# Editing an antibody Fv against antibiotic biosynthesis monooxygenase

The target is antibiotic biosynthesis monooxygenase from Candidatus Aeolococcus gillhamiae.

Target sequence: MAVAFLFEAEGADGSQYDEVMRGIGRAELDSDTPEGIISHIAGPTATGWRVVDVWESEEQAGRFYGSESFQKAASILPAMQQHSWQLHRLETYKAVRATGA

Starting Fv, numbered sequentially along each chain: VH: QVQLVESGPEMRKPGESLKISCKTSGYDFDDYMLAWVRQLPGKGLQWMGIIDPDDSFTRYHPSVQGHVTMSTDSSLTTAYLQWSSLKASDTGIYYCARVGDEDYYGVYFGSWGQGTLVTVSS VL: DIQLTQSPDSLAVSLGERATINCKSSQSPQDSLIGRYYLAWYQHKSGQPPKLLFFWASNRHSGVSDRFSGSGSGTDFTLTIDNLQAEDVALYYCQHGWFVKYNFGQGTKLEIK

All structures and binding changes here are computed predictions, not measurements.

## Step 1: VL F99Y

Problem: VL Phe99 rests against target Phe70, Ala74 and Met80, and its backbone hydrogen-bonds to Gln71. Does F99Y favour binding or disfavour it?

Solution: It strongly disfavours predicted binding. The complex cannot be modelled reliably; perhaps the rigid ring forces its new hydroxyl into a nonpolar patch.

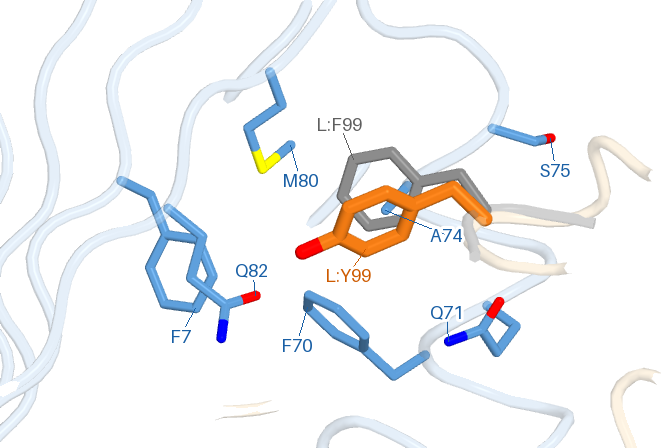
VL F99Y near target Phe70, Ala74 and Met80, with the old side chain grey, the new orange and target residues blue. Here and below, any dashes link polar atoms that lie close in one sampled model; the text goes by what most predictions agree on, which may be fewer bonds.

## Step 2: VL L33F

Problem: VL Leu33 touches target Ser84. Would you expect L33F to destabilise the complex?

Solution: No, the complex is predicted to be stabilised, and this variant becomes the parent. The ring reaches target Phe5 and Glu58, probably covering more surface than leucine.

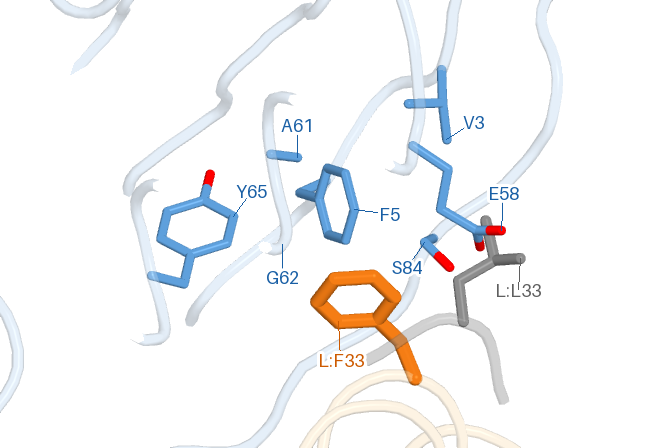
VL L33F near target Phe5, Glu58 and Ser84.

## Step 3: VL F33L and Y38L

Problem: VL Phe33 contacts target Phe5 and Glu58. VL Tyr38 lies against target Tyr65 and hydrogen-bonds to the backbone of Gly62 and Gly66. Is the F33L/Y38L variant predicted to bind more strongly?

Solution: No, far more weakly, with no dependable model of the complex. Undoing the earlier gain and removing tyrosine's hydrogen bonds may both contribute.

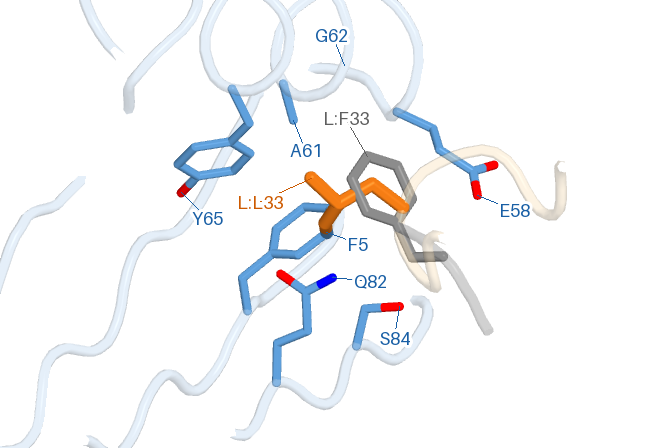
VL F33L near target Phe5, Glu58 and Ser84.

## Step 4: VL D31Y

Problem: VL Asp31 only grazes target Gln82. Does D31Y make this a better binder?

Solution: No, it is predicted to be a worse one. Tyrosine settles against target Gln82, but VL Ile34 loses that residue and VL Tyr37 loses its packing with target Glu58. The ring may disturb its neighbours.

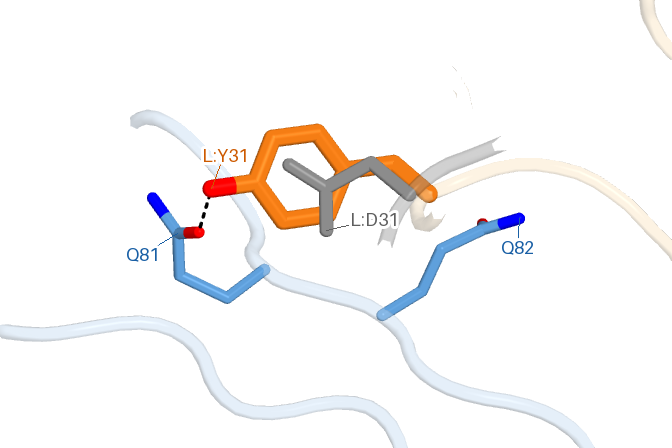
VL D31Y near target Gln81 and Gln82.

## Step 5: VH V107Y

Problem: VH Val107, in CDR-H3, touches target Gln71. Does V107Y favour binding or disfavour it?

Solution: It heavily disfavours computed binding. No trustworthy arrangement emerges, possibly because tyrosine is too large to fit beside the target helix.

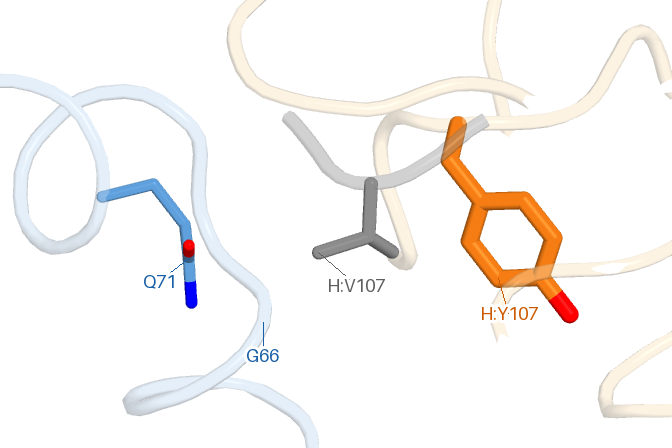
VH V107Y near target Gly66 and Gln71.

## Step 6: VL W98Q

Problem: VL Trp98, in CDR-L3, leans on target Tyr65 and Gln71. Would you expect W98Q to destabilise the complex?

Solution: Yes, severe destabilisation is predicted, and the binder's placement becomes uncertain. Glutamine probably cannot replace the broad aromatic face.

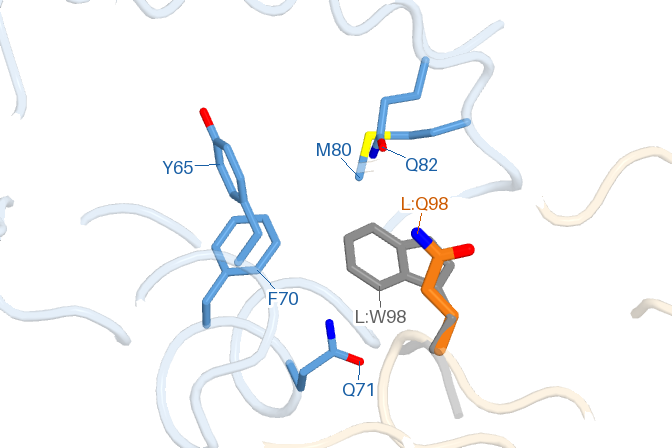
VL W98Q near target Tyr65 and Gln71.

## Step 7: VH Y105W and VL Y38T

Problem: VH Tyr105 touches target Arg63 and Gly66, while VL Tyr38 bonds to the backbone of that helix. Is the Y105W/Y38T variant predicted to bind more strongly?

Solution: No, much more weakly, and its contacts are unresolved. As in step 3, losing VL Tyr38 is a plausible cause, but neither step isolates it.

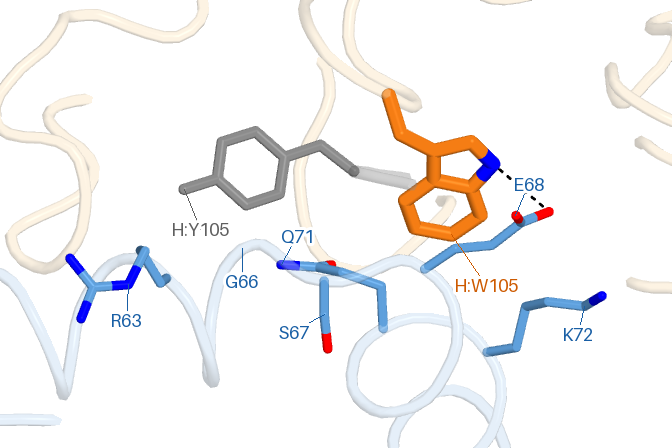
VH Y105W near target Arg63 and Gly66.

## Step 8: VH Y105S

Problem: The parent still holds VH Tyr105 against target Arg63 and Gly66. Does Y105S make this a better binder?

Solution: Yes, it is predicted to, and the variant becomes the parent. Serine hydrogen-bonds to the backbone of target Gly66, suggesting that a small polar group suits this spot.

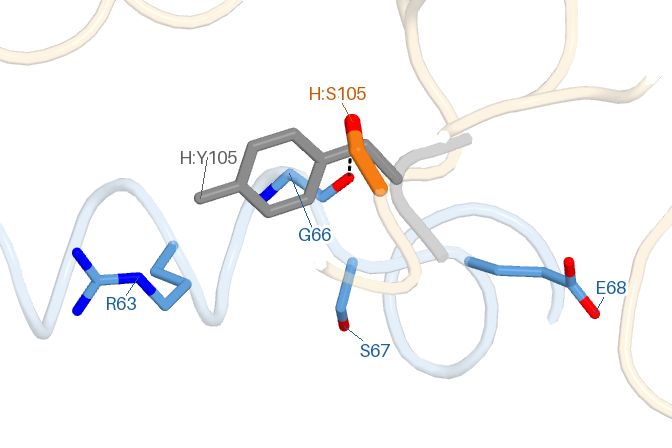
VH Y105S near target Arg63 and Gly66.

## Step 9: VH F57L

Problem: VH Phe57, in CDR-H2, lies against target Lys72. Does F57L favour binding or disfavour it?

Solution: It disfavours modelled binding. Leucine still touches the lysine, but VH Met33 loses a backbone hydrogen bond to target Glu68. An aromatic face may suit the positively charged lysine better.

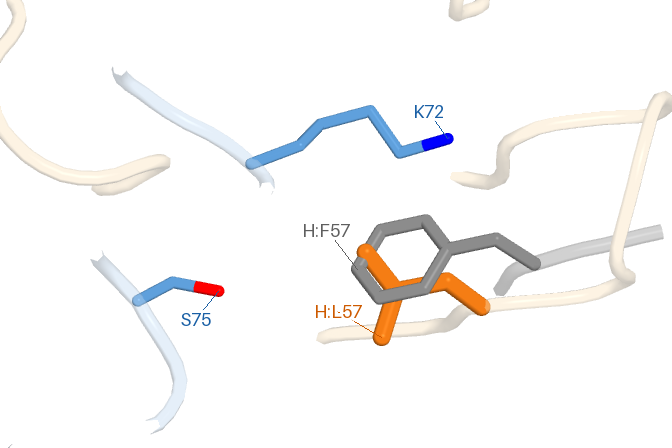
VH F57L near target Lys72 and Ser75.

## Step 10: VH G106P

Problem: VH Gly106 and target Gly66 share a backbone hydrogen bond. Would you expect G106P to destabilise the complex?

Solution: Yes, greatly, according to the prediction. Proline meets target Ser67, Glu68 and Gln71, but the binder shifts, and VH Met33 and Tyr104 lose backbone bonds to target Glu68. Proline's rigidity and missing amide hydrogen are likely culprits.

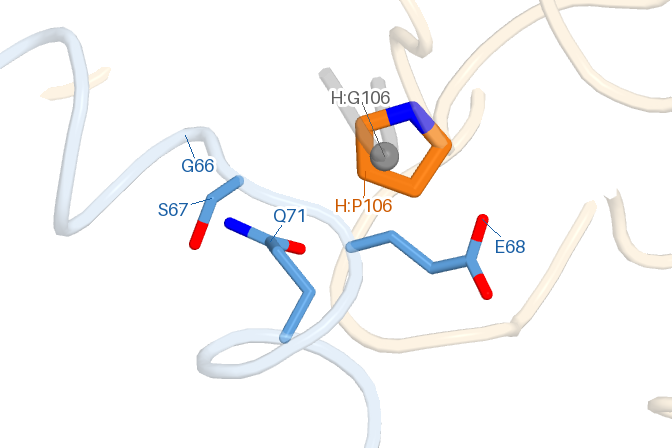
VH G106P near target Gly66, Ser67, Glu68 and Gln71.

## Step 11: VL F99R and V100L

Problem: VL Phe99 contacts target Phe70, Gln71, Ala74, Ser75 and Met80; VL Val100 contacts target Gln71, Lys72 and Ser75. Is the F99R/V100L variant predicted to bind more strongly?

Solution: Yes, it appears to, and it becomes the parent. Arginine keeps contact with target Met80 and hydrogen-bonds to the backbone of Leu77 and Pro78. Leucine touches target Gln71 and Ser75, and both edited residues bond to Gln71 through their backbones. Flexible arginine may reach carbonyls that tyrosine cannot, although neither edit can take sole credit.

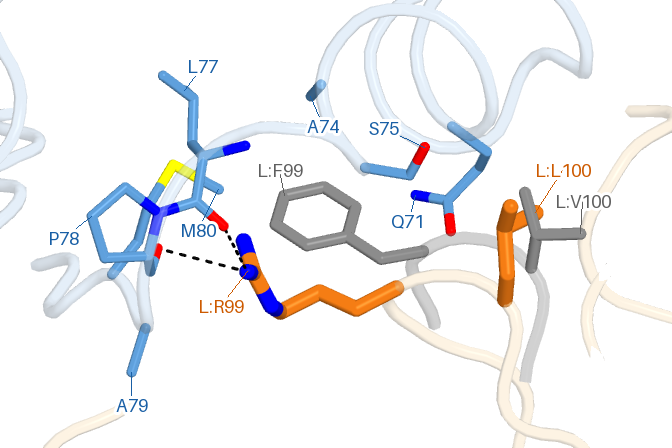
VL F99R and V100L near target Gln71, Ser75, Leu77, Pro78 and Met80.

## Step 12: VH D101H and V107Y

Problem: VH Asp101 has no consistent target contact, while VH Val107 touches target Gly66 and Gln71. Do D101H and V107Y make this a better binder?

Solution: No, a far worse one is predicted, without a reliable bound structure. Step 5 suggests that the tyrosine could suffice to explain this; the histidine's effect is unknown.

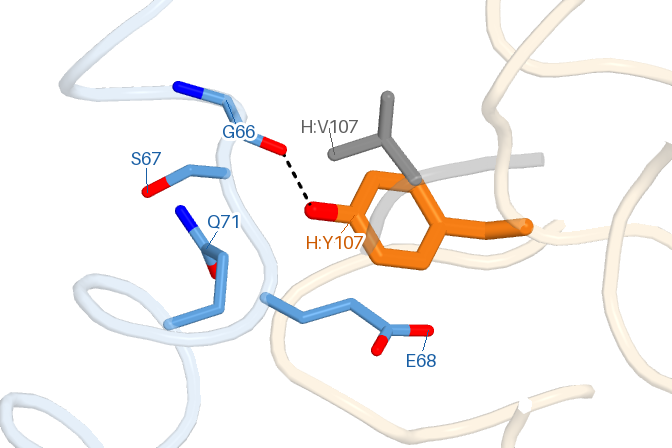
VH V107Y near target Gly66 and Gln71.

## Step 13: VH Y104E

Problem: VH Tyr104, in CDR-H3, makes no lasting target contact in this parent. Does Y104E favour binding or disfavour it?

Solution: It sharply disfavours predicted binding and leaves the docking uncertain. Contacts do not explain this, though repulsion from target Glu59 or Glu68 is possible.

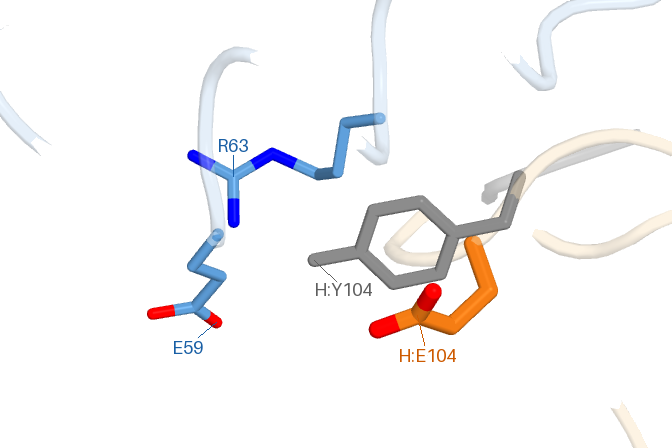
VH Y104E near target Glu59 and Arg63.

## Step 14: VL Q30S

Problem: VL Gln30 hydrogen-bonds through its backbone to target His83. Would you expect Q30S to destabilise the complex?

Solution: Yes, computed stability falls steeply. Serine keeps no regular target contact. Since the lost bond uses the backbone, glutamine may help by shaping CDR-L1.

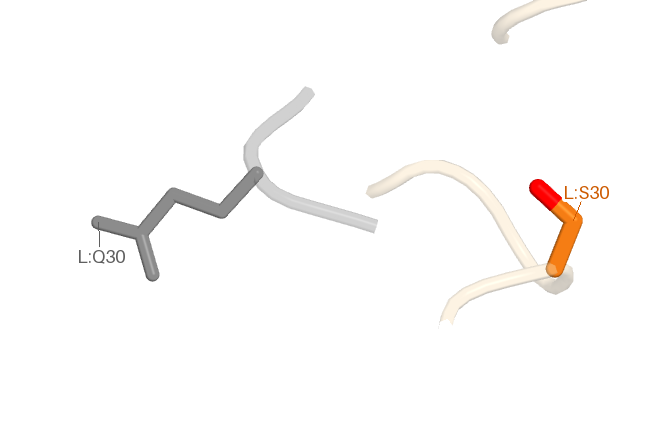
VL Q30S, with the old binder overlaid on the new pose and no target residue near enough to draw.

## Step 15: VH Y104R

Problem: VH Tyr104 still lacks a persistent target partner. Is the Y104R variant predicted to bind more strongly?

Solution: No, it appears comparable, so the parent stays. Arginine forms a backbone-to-backbone hydrogen bond with target Glu68. Alongside step 13, this suggests that avoiding negative charge matters more here than keeping the ring.

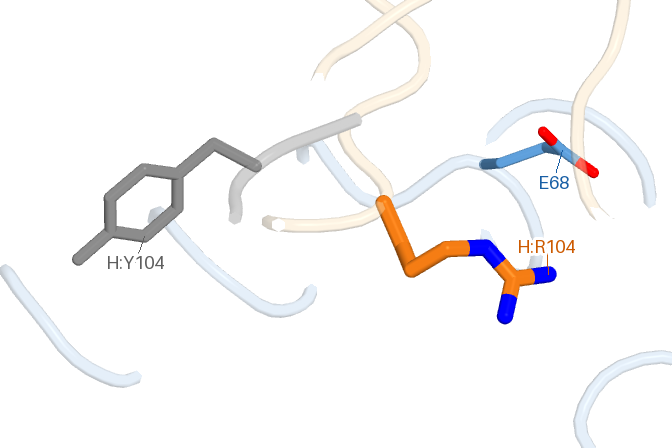
VH Y104R near target Glu68, with the old binder overlaid on the new pose.

## Step 16: VL W98Q

Problem: VL Trp98 now touches target Tyr65, Gln71 and Gln82. Does W98Q make this parent a better binder?

Solution: No, it is predicted to be much worse. Glutamine only brushes target Gln71 and Gln82, and VL Arg99 loses contact with target Met80. The indole probably supports neighbouring contacts as well as making its own.

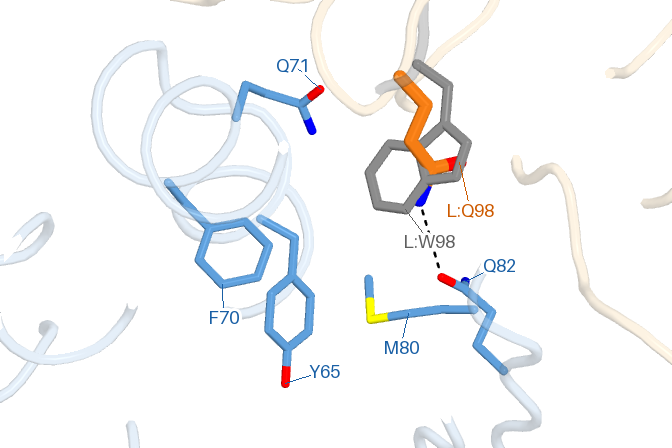
VL W98Q near target Tyr65, Gln71, Met80 and Gln82.

## The final design and what the target wants

The best design carries VH Y105S with VL L33F, F99R and V100L, and is predicted to bind far better than the start.

Final sequence: VH: QVQLVESGPEMRKPGESLKISCKTSGYDFDDYMLAWVRQLPGKGLQWMGIIDPDDSFTRYHPSVQGHVTMSTDSSLTTAYLQWSSLKASDTGIYYCARVGDEDYSGVYFGSWGQGTLVTVSS VL: DIQLTQSPDSLAVSLGERATINCKSSQSPQDSFIGRYYLAWYQHKSGQPPKLLFFWASNRHSGVSDRFSGSGSGTDFTLTIDNLQAEDVALYYCQHGWRLKYNFGQGTKLEIK

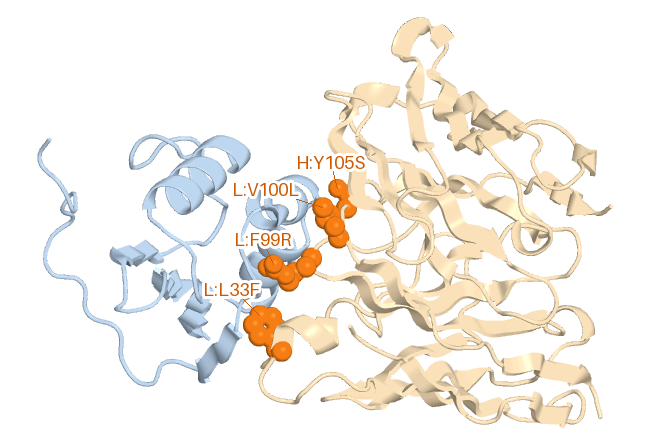
The final complex, with the target pale blue, the binder pale orange and side chains that differ from the start as orange spheres.

The predictions favour aromatic side chains across the light-chain interface: VL Phe33 against target Glu58 and Ser84, VL Trp98 against target Tyr65, Gln71 and Gln82, and probably VL Tyr38, whose hydroxyl can bond to the helix backbone. They also favour VL Arg99 and Leu100 as a pair, combining packing with hydrogen bonds to target Gln71, Leu77 and Pro78.

Near target Gly66, they favour compact residues: serine at VH 105, glycine at VH 106 and valine at VH 107. Target Lys72 appears to prefer aromatic VH Phe57, and also forms salt bridges with VH Asp52 and Asp55, which remain untested.

The predictions argue against tyrosine at VL 31, VL 99 or VH 107, proline at VH 106, glutamate at VH 104, and trimming VL Gln30 or Trp98. They also caution against judging an edit by its new contacts alone, since its neighbours may lose theirs.